Researcher: The target is the ATP-cone domain-containing protein from Oceanirhabdus.

Target sequence: MKVLKRNGSVQDFSIDKVKTSIRNAAEDTHKPITDGDVEILSRGIERRLESLMREEITSNDIFENTLLVLMKYRFYNLAKEYREGAMDR

Starting minibinder: SPRELTEEQAEILNKLLDLADYLESRFPDEVDESLLDKIYEYAFYIKFGGEGESEEEIVKKAKEIIKEAEKFIEEKENQ

Modelled complex:
């Protein structure tokens, strides 16, 4: 699975970058997130992205599906911080 | 920090998320992805407020989404 960047480059999808984004957002919630929670969330996100049945996805696809998985597992404050972090760009 | 929800808003939020859980568990290959996306989008709007929509508009749309989900479930369970 590949990620189409806005500069037109194509990179391999990296679940580690998604995990890093989750951990960064969690720092802003002032609640610790466990490694187990990160694994469950990242597996859910990866599964949703794979279910799109596309060889190339965008950063927005990753953002939207990450947000949905956070809401699915009821990580509400994390979902808010994750969304706000993306909007500051 | 999250804003305080009215009793109605809290009930709608829980109903939306419970319906999403049920749809994904019961009808994983049949439920329309756009329905699930709307459920989670409006759950977020109930919890944190929407972009340019009033509280009343968000609640109205969330109730419409609940009816859509319940209609889908009813149709599948009556087959």
């Amino acid at each position: 699975m590949k990620v189409l960047k806005r500069n037109g480059s194509v990179q391999d999808f990296s679940i580690d970058k998604v995990k890093t984004s989750i951990r960064n957002a969690a720092e802003d919630t002032h609640k610790p997130i466990t490694d187990g929670d990160v694994e469950i969330l990242s597996r859910g996100i990866e599964r949703r992205l794979e279910s799109l049945m596309r060889e190339e996805i965008t950063s927005n696809d990753i953002f939207e599906n990450t947000l949905l998985v956070l809401m699915k597992y009821r990580f509400y404050n994390l979902a808010k911080e994750y969304r706000e972090g993306a909007m500051d760009r | 920090s999250p804003r305080e929800l009215t009793e109605e808003q809290a009930e709608i939020l829980n109903k939306l998320l419970d319906l999403a859980d049920y749809l994904e568990s019961r009808f994983p290959d049949e439920v329309d992805e756009s329905l699930l996306d709307k459920i989670y989008e409006y759950a977020f709007y109930i919890k944190f407020g929407g972009e340019g929509e009033s509280e009343e508009e968000i609640v109205k749309k969330a109730k419409e989404i609940i009816k859509e989900a319940e209609k889908f479930i009813e149709e599948k369970e009556n087959q």

Modeller: All structures and binding outcomes here are computed predictions, and none has been measured.

Researcher: I'm deciding whether to order L17Q. Does it bind better or worse than the starting design?

Modeller: Better, by prediction. Leu17, in the binder's first helix, packs against target Arg74 and Tyr76. Gln17 still rests on Arg74 and hydrogen-bonds to Tyr76, so an amide seems to suit these partly polar neighbours. The backbone of binder Phe48 and Gly49 also gains hydrogen bonds to target Arg83, though binder Asp18 loses its salt bridge to Arg74. This becomes the working design.

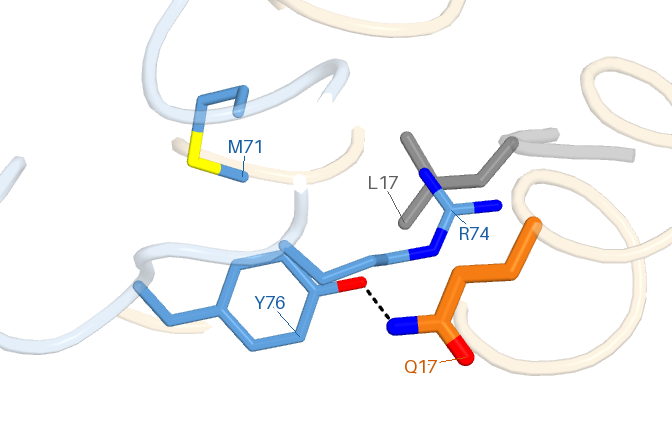
L17Q beside target Met71, Arg74 and Tyr76, with the old side chain gray, the new one orange and target residues blue. Each close-up shows one of several predicted models, with close polar atoms joined by dashes; the text follows the consensus of the predictions, so the two can differ.

Researcher: Would you expect Q17R/E24I/G49Y to destabilise the complex?

Modeller: Yes, severely, in the prediction. No reliable binding arrangement emerges. Arg17 would bring positive charge next to target Arg74, Ile24 removes an acid near target Lys72, and Tyr49 replaces the flexible loop glycine that bonds to target Arg83. Any of these could contribute.

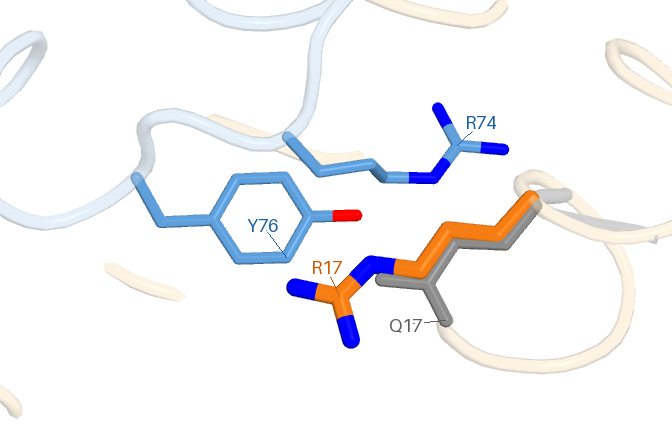
Q17R laid onto the earlier design's pose, near target Arg74 and Tyr76.

Researcher: Would F44I be a gain or a loss for binding?

Modeller: A predicted loss. Phe44, in the binder's second helix, sits against target Leu67, Met71, Ala79, Lys80 and Arg83. With isoleucine, the binder can't be placed confidently. A shorter, branched side chain probably can't cover the surface that the ring does.

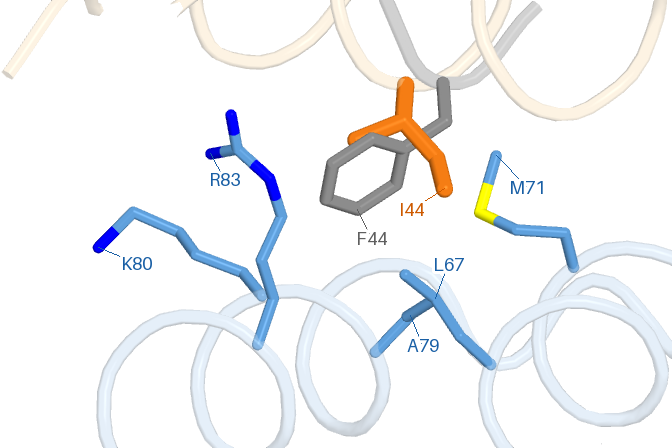
F44I with target Leu67, Met71, Ala79, Lys80 and Arg83.

Researcher: Is F44Q beneficial, detrimental or neutral?

Modeller: Detrimental, as modelled. The placement is again uncertain. Glutamine offers a polar amide to a largely greasy patch, and probably lacks the ring's broad packing surface too. Phe44 stays.

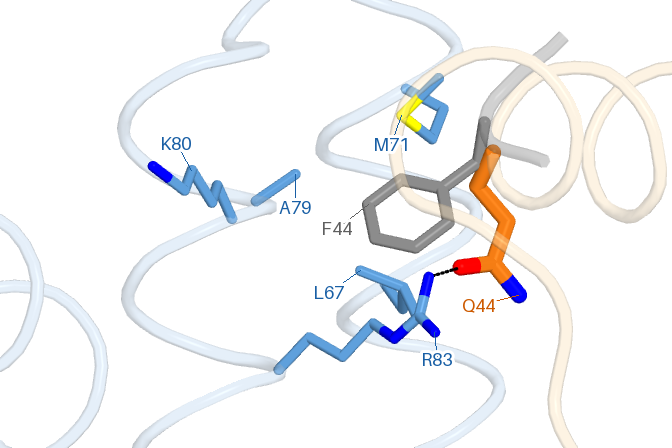
F44Q with target Leu67, Met71, Ala79, Lys80 and Arg83.

Researcher: How would Y40E change engagement with the target?

Modeller: Predicted engagement is about the same. Tyr40, in the second helix, lies against target Met71 and Lys72. Glu40 gives up Met71 but keeps Lys72, forms a salt bridge with target Arg74 and hydrogen-bonds to target Tyr76. The polar gains may offset the lost packing. The working design keeps tyrosine.

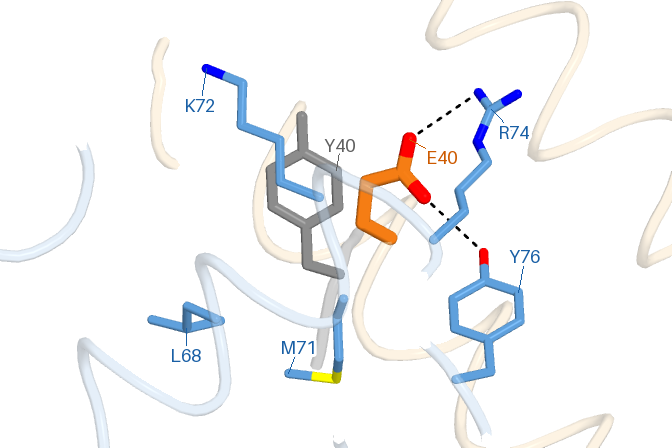
Y40E among target Leu68, Met71, Lys72, Arg74 and Tyr76.

Researcher: Would P2L/S34P/F48T disrupt binding?

Modeller: No, it is predicted to enhance binding greatly. In the binder's N-terminal loop, Leu2 settles against target Asn77, where proline has no steady contact. Position 34, in the second helix, makes no lasting contact either way. Further along that helix, Thr48 only grazes target Tyr76, giving up the phenylalanine's packing on Tyr76 and Lys80 and its backbone bond to Arg83. Meanwhile, binder Glu41 gains contact with target Leu68 and Met71, and binder Phe44 with Tyr76. The helix may seat better, but no single mutation can be credited. All three enter the working design.

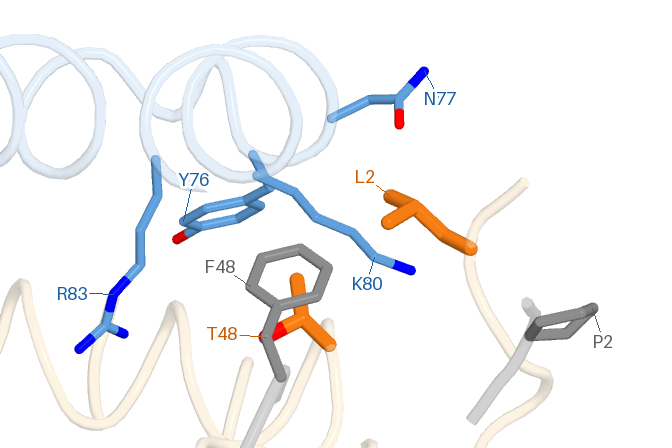
F48T and P2L with target Tyr76, Asn77, Lys80 and Arg83.

Researcher: Before I order E33Q, does it bind better or worse than the working design?

Modeller: Better; predicted binding improves. Glu33, in the second helix, forms a salt bridge with target Arg48, whereas Gln33 hardly reaches it. The contacts don't explain why that helps. Gln33 is carried forward.

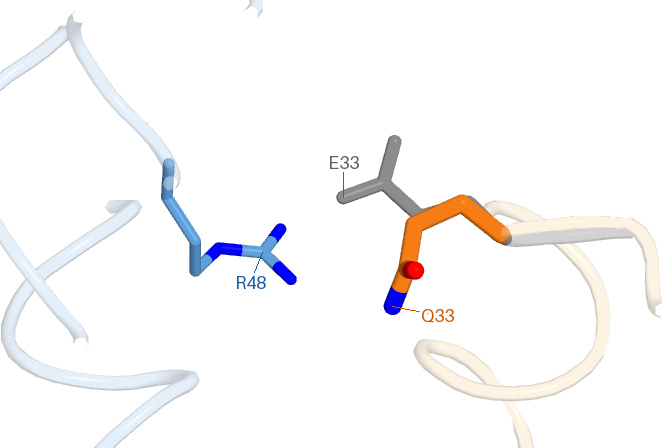
E33Q near target Arg48.

Researcher: Is D21E/D37E/E41I likely to destabilise the complex?

Modeller: Yes, it is likely to be greatly destabilised. Yet these binder positions keep their partners: Glu21 pairs with target Arg74, Glu37 pairs with Arg48 and touches Leu68, and Ile41 packs against Leu68 and Met71. Binder Tyr40 loses target Met71, while binder Glu24 gains a salt bridge to Lys72. The longer acids may shift the fit, but the contacts give no clear cause.

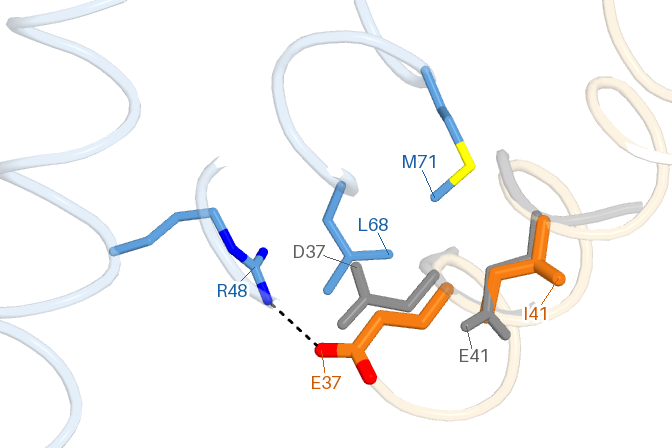
D37E and E41I with target Arg48, Leu68 and Met71.

Researcher: Is F44V a gain or a loss?

Modeller: A large predicted loss. Binder Phe44 now spans target Met71, Tyr76, Ala79, Lys80 and Arg83, and with valine no dependable complex appears. As with isoleucine, being hydrophobic seems insufficient without the ring's size and shape.

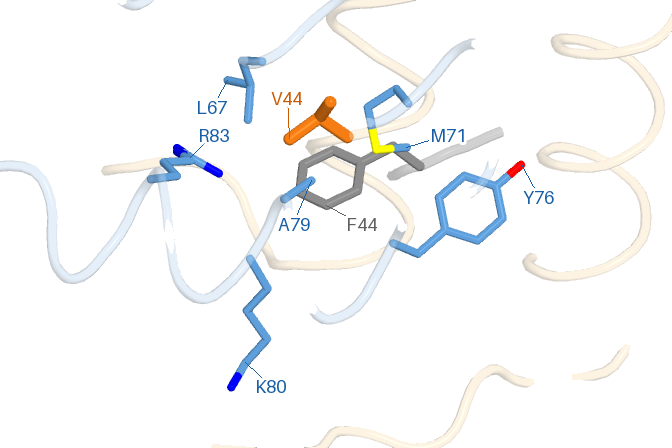
F44V with target Leu67, Met71, Tyr76, Ala79, Lys80 and Arg83.

Researcher: Choose one label for D21E/Y40L/A43Y: beneficial, detrimental or neutral.

Modeller: Strongly detrimental, by prediction. The binder finds no convincing position. Glu21 lengthens the first-helix acid that pairs with target Arg74, Leu40 removes the ring lying on target Met71 and Lys72, and Tyr43 adds bulk where alanine just brushes target Tyr76. Crowding is plausible, but the effects can't be separated.

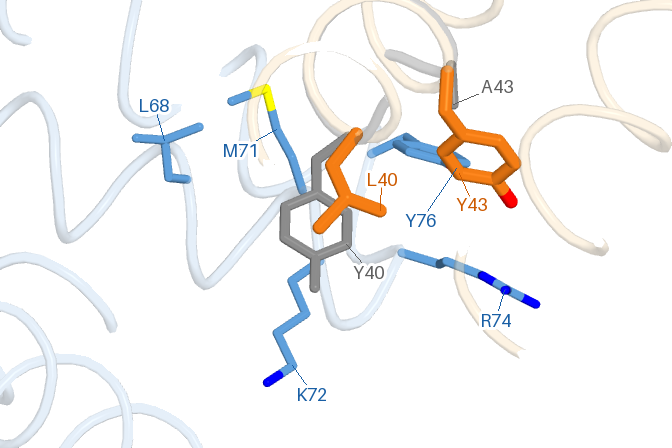
Y40L and A43Y laid onto the earlier design's pose, near target Leu68, Met71, Lys72, Arg74 and Tyr76.

Researcher: What does E41I alone do to engagement?

Modeller: It leaves predicted engagement essentially unchanged. Glutamate and isoleucine at this second-helix position both rest against target Leu68 and Met71, so the charge appears dispensable. That suggests the earlier triple mutant suffers from D21E, D37E or the combination. Glu41 stays.

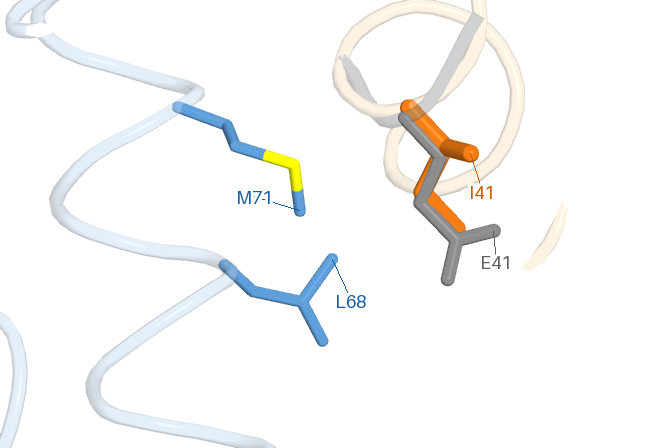
E41I against target Leu68 and Met71.

Researcher: Would A43L disrupt binding?

Modeller: Yes, modelled binding is badly disrupted. Leu43, in the second helix, makes only glancing contact with target Tyr76, as alanine does, but binder Gln17 loses its hydrogen bonds to target Arg74 and Tyr76. The extra bulk probably disturbs that neighbouring polar arrangement.

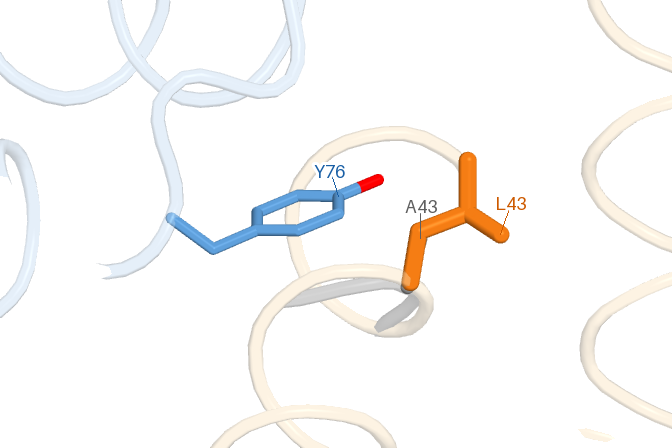
A43L beside target Tyr76.

Researcher: If I order Y40W, should I expect better or worse binding?

Modeller: Far worse, the prediction says. The packing of binder Tyr40 on target Met71 and Lys72 gives way to an uncertain placement. Since glutamate is tolerated here in an earlier design, a ring seems optional, and tryptophan may simply be too bulky.

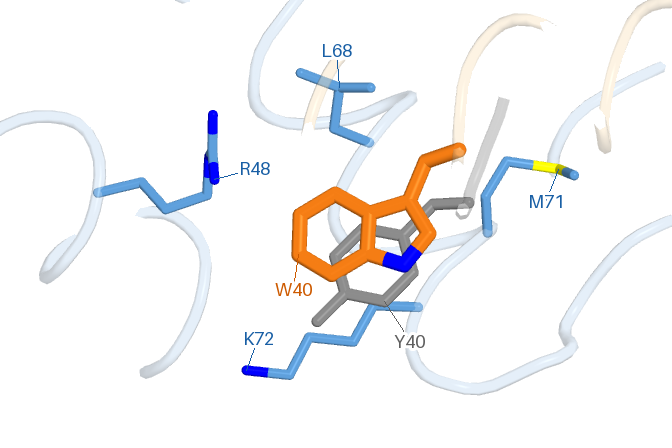
Y40W with target Arg48, Leu68, Met71 and Lys72.

Researcher: Would you expect L2S/A43M/Y45W to destabilise the complex?

Modeller: Yes, a large destabilisation is predicted. Ser2 loses the leucine's packing on target Tyr76 and Asn77. Met43 only skims target Arg74 and Tyr76, while Trp45, in the second helix, makes fuller contact with target Arg83 than tyrosine does. Binder Gln17 changes how it bonds to Arg74 and loses its bond to Tyr76. That echoes A43L, though the smaller residue at position 2 could also matter.

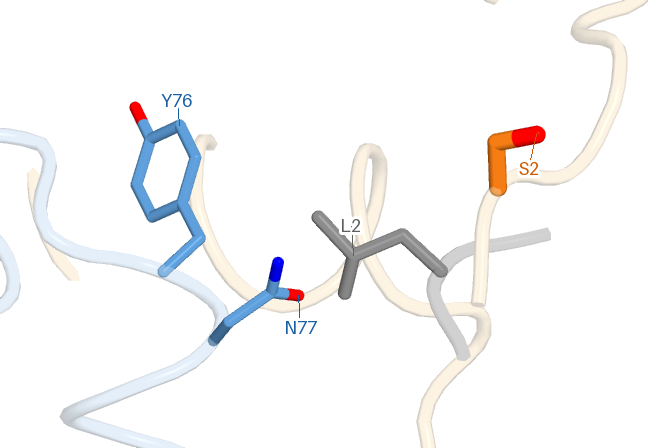
L2S near target Tyr76 and Asn77.

Researcher: Would I58V be a gain or a loss?

Modeller: Neither, as computed. Position 58 lies in the binder's third helix, and neither side chain makes steady contact with the target. Trimming a methyl group there seems harmless, and the working design keeps isoleucine.

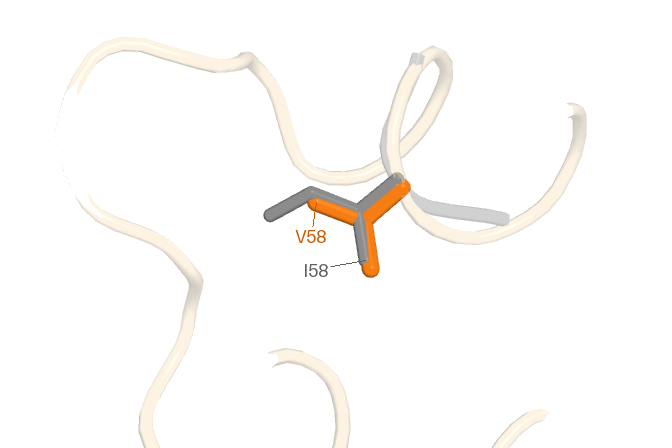
I58V, with no target residue close enough to be drawn.

Researcher: Which label fits E41V: beneficial, detrimental or neutral?

Modeller: Neutral, in the prediction. Binder Val41 keeps target Met71 but no longer packs against Leu68, apparently at little cost. The mutation isn't carried forward.

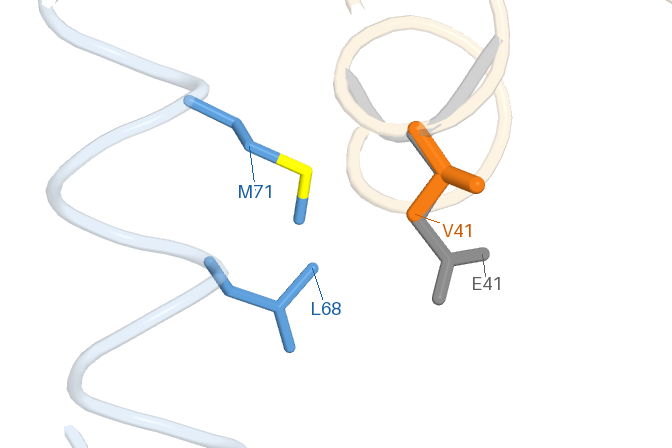
E41V with target Leu68 and Met71.

Researcher: How would L13V/F44E/K47E change engagement?

Modeller: It sharply weakens predicted engagement. No trustworthy arrangement is found. Val13 shortens a first-helix residue at the fringe of target Tyr76, Glu47 reverses the charge of a second-helix lysine lying against that tyrosine, and Glu44 puts an acid in place of the central ring. The other substitutions at 44 make F44E a likely contributor, though it isn't isolated here.

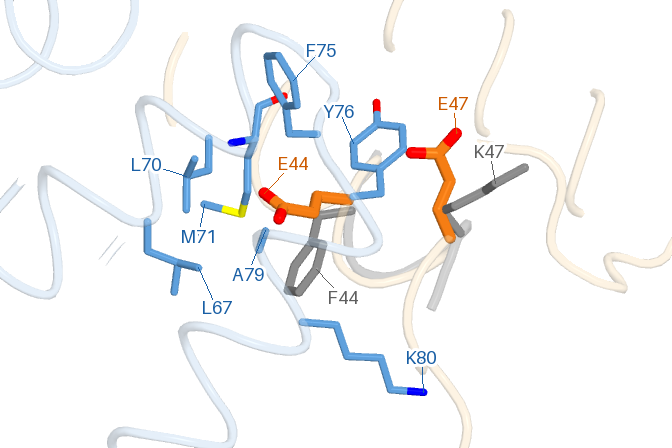
F44E and K47E laid onto the earlier design's pose, near target Leu67, Leu70, Met71, Phe75, Tyr76, Ala79 and Lys80.

Researcher: Which design comes out best overall?

Modeller: The one carrying P2L/L17Q/E33Q/S34P/F48T. It is predicted to bind far better than the starting design, with a confidently modelled interface.

Final sequence: SLRELTEEQAEILNKLQDLADYLESRFPDEVDQPLLDKIYEYAFYIKTGGEGESEEEIVKKAKEIIKEAEKFIEEKENQ

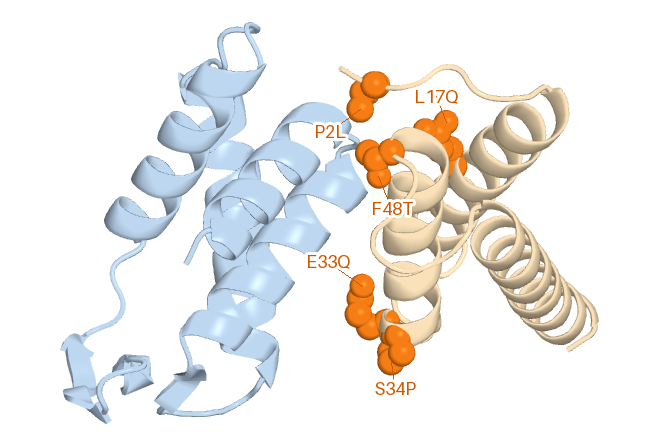
The whole final complex, with the target pale blue, the binder pale orange and side chains that differ from the start as orange spheres.

Researcher: What does this target want from a binder?

Modeller: The predictions favor an aromatic anchor with polar contacts around it. Binder Phe44 covers target Met71, Tyr76, Ala79, Lys80 and Arg83, and every replacement tried fares worse. Binder Gln17 supplies hydrogen bonds to target Arg74 and Tyr76. The binder's short acids, Asp21 and Asp37, pair with target Arg74 and Arg48 respectively, while neutral glutamine is preferred to glutamate at 33.

At the edge, binder Leu2 and Lys47 lie against target Tyr76, and binder Thr48 against target Lys80. Leu2 and Thr48 are favored only as a set with Pro34. Binder position 40, facing target Lys72, accepts tyrosine or glutamate, and position 41, on target Met71, accepts glutamate, isoleucine or valine.

The predictions argue against losing the ring at 44, enlarging Ala43 or putting tryptophan at 40. Less certainly, they also discourage lengthening the acids at 21 and 37.